Engineer: The target is an ImmA/IrrE family metallo-endopeptidase from Priestia.

Its sequence: MDLEYVPTHLEEWISNEYIKRNVLYPEDLTIPNLSKRFNFLVRTHPRDSASGEWAGIHLIHLDNRIDHLKQKENFYHELCHVLRHVYTQDKMPQMFFELQEYEARNFVKYAAIPYHMLMYLKRDEHSLKHASELFGVPIEVCEARLNAIKARQAYKRSQLFRPLLPAMSKC

The starting minibinder: MARLNFKEIVEELLVTPDEAKQLKEFLEKEFNVKFVEGEDGEVVEVSEEKAKKMVKAIAEFLQAQYEKQ

Analyst: Every structure and outcome here reflects a computed view of the interface, not a laboratory measurement.

Engineer: Would changing the binder's valine 55 to phenylalanine and alanine 59 to isoleucine tighten or loosen its grip?

Analyst: Loosen it, the prediction says. Both third-helix positions keep their target partners: Trp54, Ala55 and Ile57 for position 55, and Ile57 for position 59. The larger side chains reach nothing new, so this patch may have little use for extra bulk.

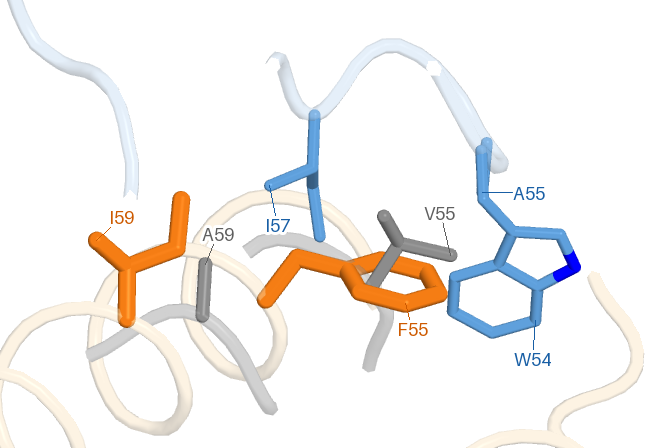
Valine 55 to phenylalanine and alanine 59 to isoleucine, with old side chains gray, new ones orange, and target Trp54, Ala55 and Ile57 blue. The close-ups each come from a single predicted structure, whose polar contacts are dashed; some don't hold up in repeat predictions, and the text doesn't count them.

Engineer: Which way does binding move with glutamate 12 to phenylalanine and leucine 14 to histidine?

Analyst: Downward, as modelled. Position 12, in the first helix, still rests on target Trp54. In the following loop, His14 keeps leucine's contacts with target His45 and His61 and adds hydrogen bonds to both, plus Arg43 and Arg47. Those gains leave the decline unexplained.

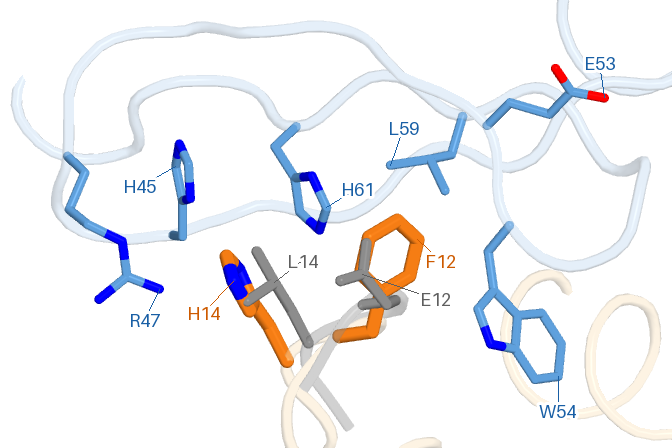
Glutamate 12 to phenylalanine and leucine 14 to histidine, near target His45, Arg47, Trp54 and His61.

Engineer: Do glutamate 8 to leucine and glutamate 19 to histidine push affinity up or down?

Analyst: Far down, by prediction. In the template, still the starting design, Glu8 lies against target Trp54 and second-helix Glu19 forms a salt bridge with target Arg43. The variant cannot be placed reliably. Losing the charge pair is a plausible cause, though neither replacement is isolated here.

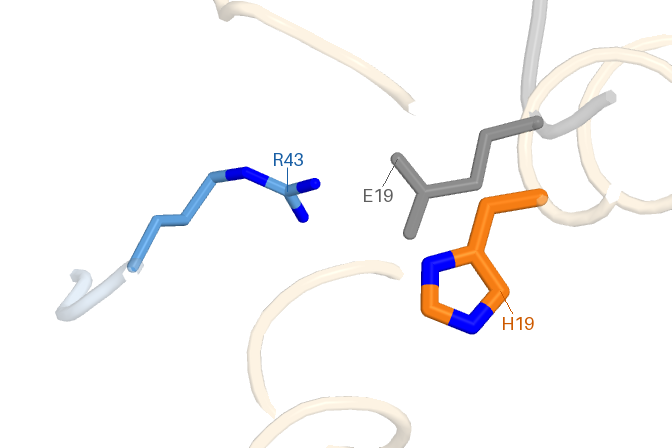
Glutamate 19 to histidine, beside target Arg43.

Engineer: Would leucine 62 to aspartate with glutamine 63 to tryptophan strengthen or weaken the hold?

Analyst: The predicted hold weakens greatly. Both original third-helix residues touch target Leu41, while Leu62 also meets target Arg43 and Gln63 hydrogen-bonds to target Ser35. No dependable binding arrangement remains. A charge beside a hydrophobic residue could be costly, as could a bulky ring replacing a polar amide.

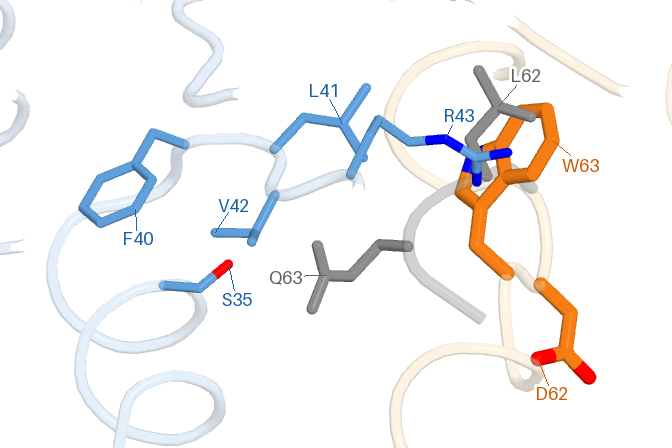
Leucine 62 to aspartate and glutamine 63 to tryptophan, overlaid on the template's pose near target Ser35, Leu41 and Arg43.

Engineer: For glutamate 25 to alanine and asparagine 32 to glycine, what is the direction of any change?

Analyst: No clear change in binding is predicted. Position 25 in the second helix and position 32 in a loop make no lasting target contact before or after, which probably explains the tolerance. Neither replacement is kept.

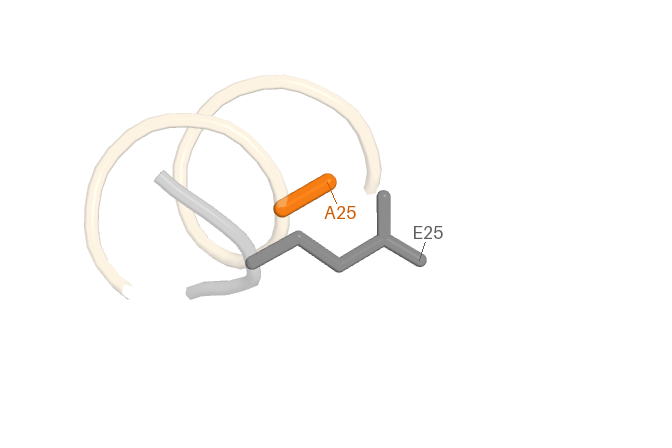
Glutamate 25 to alanine, with no target residue close enough to draw.

Engineer: What is your view of glutamate 8 to glutamine with valine 15 to alanine: affinity up or down?

Analyst: Down, in the prediction. Gln8 loses glutamate's contact with target Trp54, while loop position 15 only grazes target Arg43 either way. Other binder residues gain contacts, but Leu14 leaves target His45 and Ala59 leaves target Ile57, so the cost may be spread across the interface.

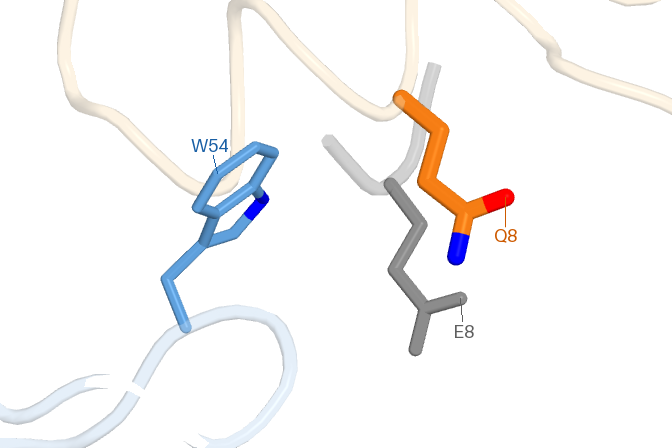
Glutamate 8 to glutamine, beside target Trp54.

Engineer: Would isoleucine 9 to valine and threonine 16 to tryptophan tighten or loosen the grip?

Analyst: Likely neither, as computed. The smaller Val9 still reaches target Trp54 from the first helix. Loop residue Thr16 only brushes target Arg43, whereas Trp16 lies against target His45 and Pro46. The added contact brings no evident net benefit, and the template stays.

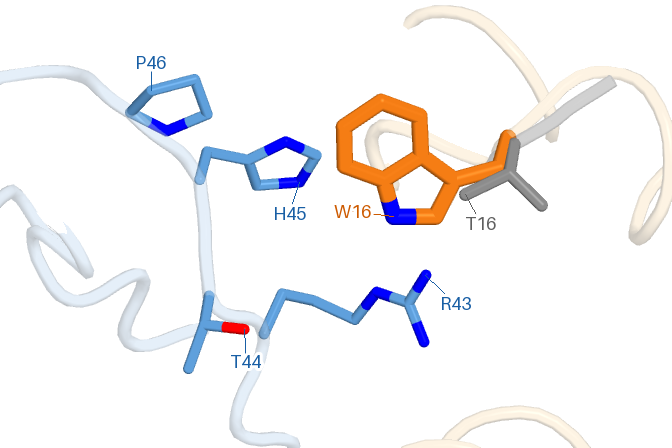
Threonine 16 to tryptophan, near target Arg43, Thr44, His45 and Pro46.

Engineer: Which direction does binding take with leucine 62 to proline?

Analyst: Steeply downward, by prediction. Leucine sits against target Leu41 and Arg43, and with proline the binder finds no convincing placement. Proline lacks the backbone amide hydrogen that a helix relies on, so it probably distorts the third helix as well as removing leucine's packing.

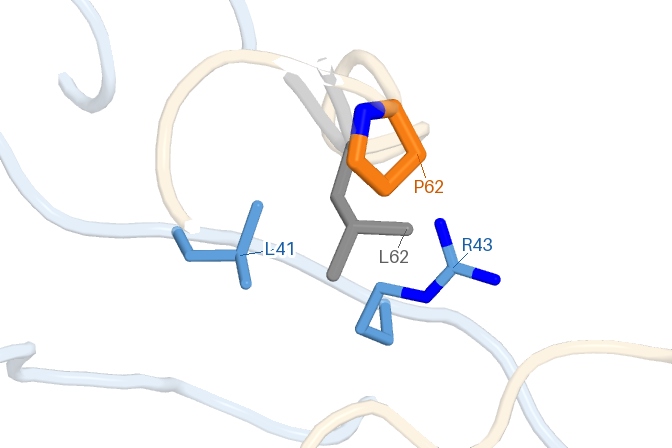
Leucine 62 to proline, overlaid on the template's pose beside target Leu41 and Arg43.

Engineer: Do you expect glutamate 12 to tyrosine and leucine 13 to isoleucine to raise or lower affinity?

Analyst: A large drop is expected. Both original residues contact target Trp54, and the variant's position on the target becomes uncertain. Tyrosine's ring or isoleucine's branching near the backbone might fit poorly at this end of the first helix, but their effects cannot be separated.

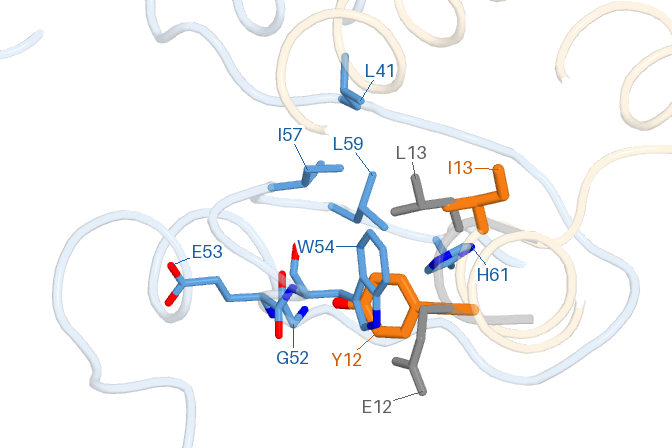
Glutamate 12 to tyrosine and leucine 13 to isoleucine, near target Glu53, Trp54, Ile57 and Leu59.

Engineer: Would glutamate 19 to glutamine alone tighten or loosen the hold?

Analyst: Loosen it greatly, as modelled. Glutamine is about glutamate's size but neutral, so it cannot form the salt bridge with target Arg43, and no reliable complex emerges. This suggests that the negative charge itself matters, consistent with the earlier variant carrying histidine here.

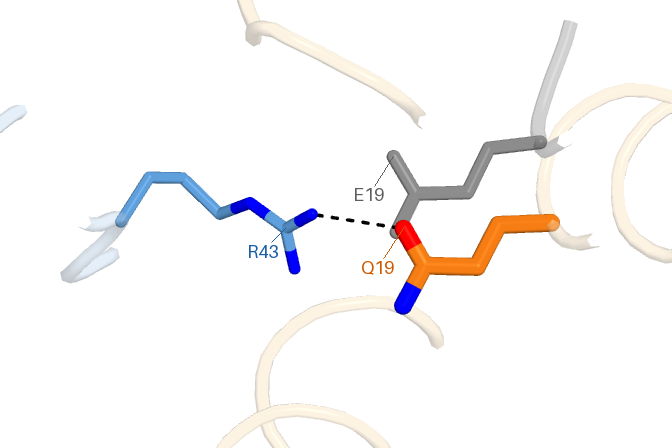
Glutamate 19 to glutamine, beside target Arg43.

Engineer: For glutamate 12 to lysine with leucine 14 to isoleucine, which way does binding go?

Analyst: Upward: predicted binding improves, and this variant becomes the template. Lys12 keeps the contact with target Trp54 and adds a backbone-to-backbone hydrogen bond with target Glu53. Ile14 gives up target His45 but stays against His61, now bonding to it through the binder's backbone. Binder Leu13 also gains target Glu53 and Ile57. Removing a negative charge near Glu53 may help this segment settle against the target strand, though either replacement could contribute.

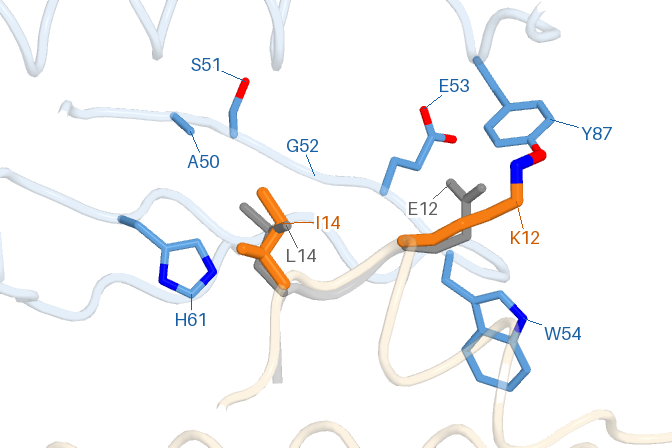
Glutamate 12 to lysine and leucine 14 to isoleucine, with the old binder overlaid on the new pose near target Glu53, Trp54 and His61.

Engineer: On that template, does isoleucine 14 to alanine push affinity up or down?

Analyst: Neither, it seems from the prediction. Ala14 loses target His61 and makes a backbone hydrogen bond to target Arg43, while binder Lys12 picks up His61. Backbone bonds may compensate for lost packing, making a large side chain dispensable here. The template keeps Ile14.

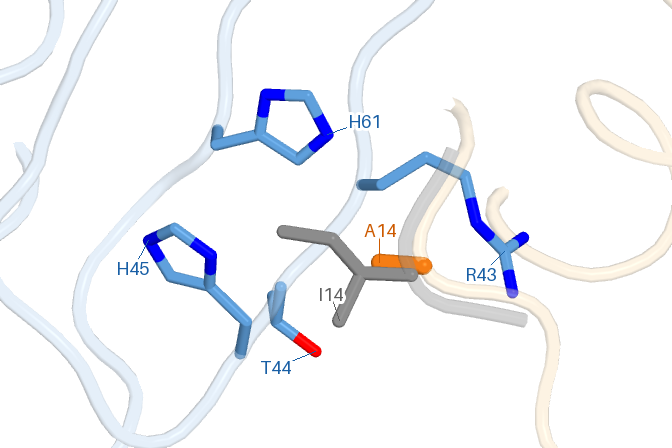
Isoleucine 14 to alanine, with the old binder overlaid on the new pose near target Arg43 and His61.

Engineer: Would lysine 12 to phenylalanine tighten or loosen the grip?

Analyst: The computed grip loosens sharply. Phe12 still touches target Trp54, but the backbone bond to target Glu53 disappears, and binder Leu4 and Glu8 lose Trp54. The ring may disturb its neighbors' fit, in keeping with both earlier variants that have an aromatic residue here.

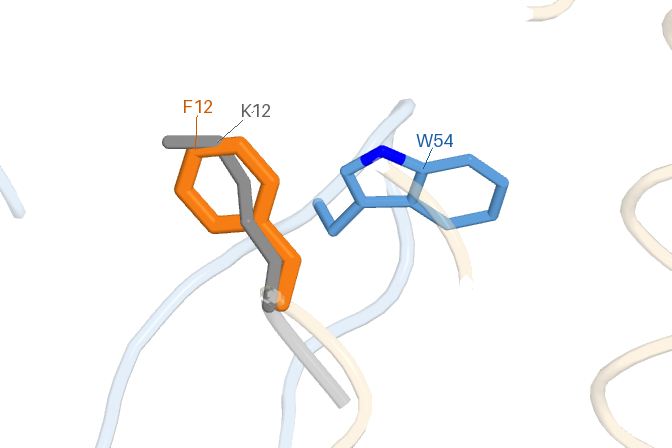
Lysine 12 to phenylalanine, with the old binder overlaid on the new pose beside target Trp54.

Engineer: In which direction, if any, does aspartate 18 to glutamate move binding?

Analyst: Upward, by prediction, so Glu18 joins the template. Neither residue has a persistent target contact, so the interface offers no explanation. Glutamate generally suits helices better than aspartate and might steady the second helix next to the binder's Glu19.

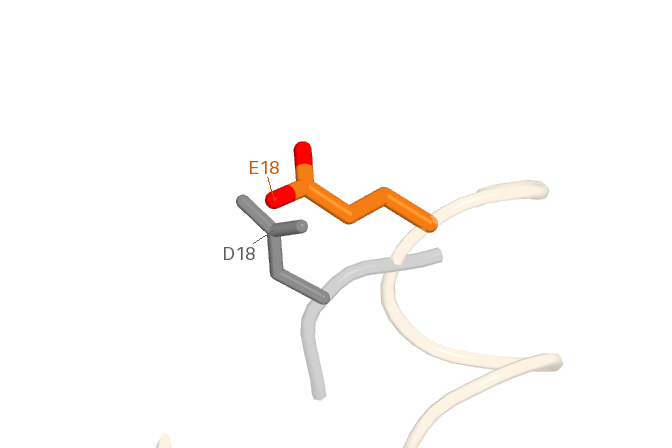
Aspartate 18 to glutamate, with no target residue near enough to show.

Engineer: How do you read valine 15 to isoleucine with alanine 64 to serine: affinity up or down?

Analyst: Up, as modelled, and both replacements enter the template. Position 15 in the loop and position 64 in the third helix lack steady target contacts before and after. The contacts do not account for the gain, and neither replacement can take sole credit.

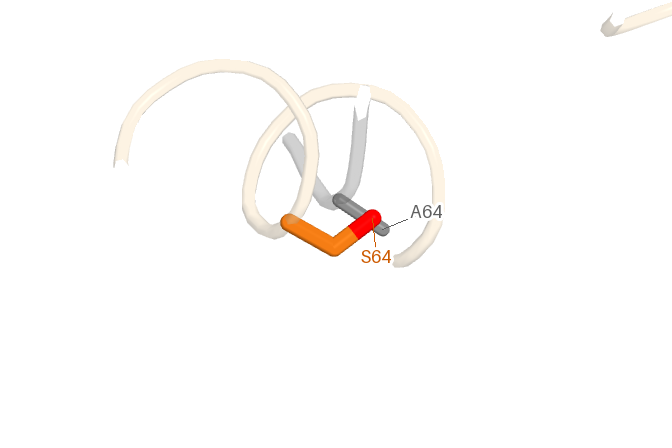
Alanine 64 to serine, with no target residue within drawing range.

Engineer: Would leucine 13 to methionine and isoleucine 58 to leucine strengthen or weaken the hold?

Analyst: Weaken it, the prediction says. Met13 retains leucine's contacts with target Glu53, Trp54, Ile57 and Leu59, and its backbone bond to His61. In the third helix, Leu58 keeps target Trp54 but loses Ile57. Both replacements stay hydrophobic, which suggests that shape matters on this patch.

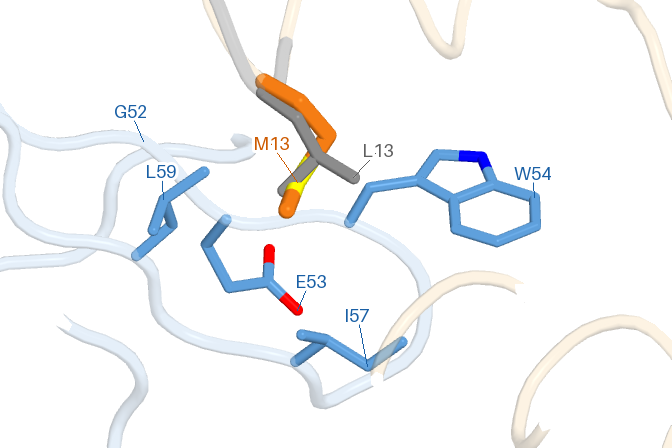
Leucine 13 to methionine, among target Glu53, Trp54, Ile57 and Leu59.

Engineer: Which way does binding move with isoleucine 14 to serine and valine 55 to isoleucine?

Analyst: Far downward, as computed. Ser14 hydrogen-bonds to target His61 without isoleucine's packing, and binder Ile55 keeps target Trp54 and Ala55 but loses Ile57. The binder shifts, and its Lys12 loses the backbone bond to target Glu53. Since alanine is tolerated at 14, serine's polarity or the added bulk at 55 seems a likelier cause than lost size at 14.

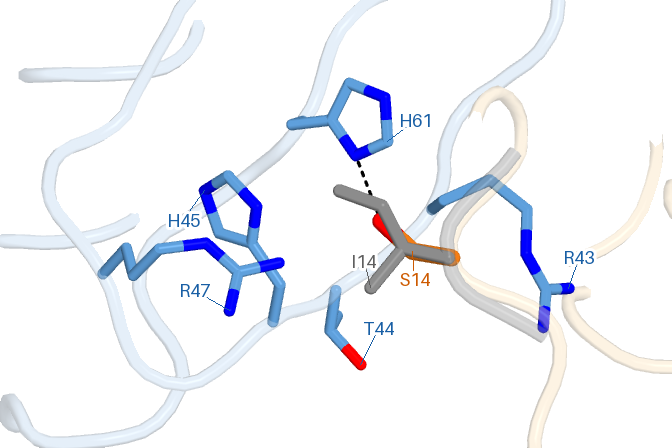
Isoleucine 14 to serine, with the old binder overlaid on the new pose near target Arg43, His45 and His61.

Engineer: Which design comes out best overall?

Analyst: The one combining glutamate 12 to lysine, leucine 14 to isoleucine, valine 15 to isoleucine, aspartate 18 to glutamate and alanine 64 to serine. It is predicted to bind far better than the start, with a confidently modelled interface.

Its sequence: MARLNFKEIVEKLIITPEEAKQLKEFLEKEFNVKFVEGEDGEVVEVSEEKAKKMVKAIAEFLQSQYEKQ

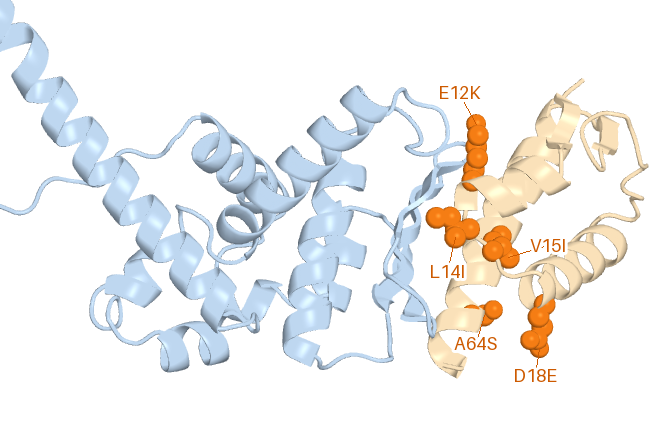
The final complex, with the target pale blue, the binder pale orange and side chains that differ from the start as orange spheres.

Engineer: What does this target want from a binder?

Analyst: The predictions favor close packing around target Trp54 and Ile57, supplied by the binder's aliphatic Leu4, Ile9, Leu13, Val55, Ile58 and Ala59, with Glu8 and Lys12 also against Trp54. They favor backbone hydrogen bonds from binder positions 12 to 14 to target Glu53 and His61, with lysine at 12 and isoleucine or alanine at 14. Position 19 appears to need a negative charge facing target Arg43. Along the third helix, Gln63, Gln65 and Tyr66 cover target Leu41, Arg43 and Val42, respectively.

The predictions argue against neutralizing the binder's Glu19, an aromatic ring at 12 and proline at 62. Less certainly, because those replacements come paired with others, they also disfavor aspartate at 62, extra bulk at 55 and reshaping Leu13.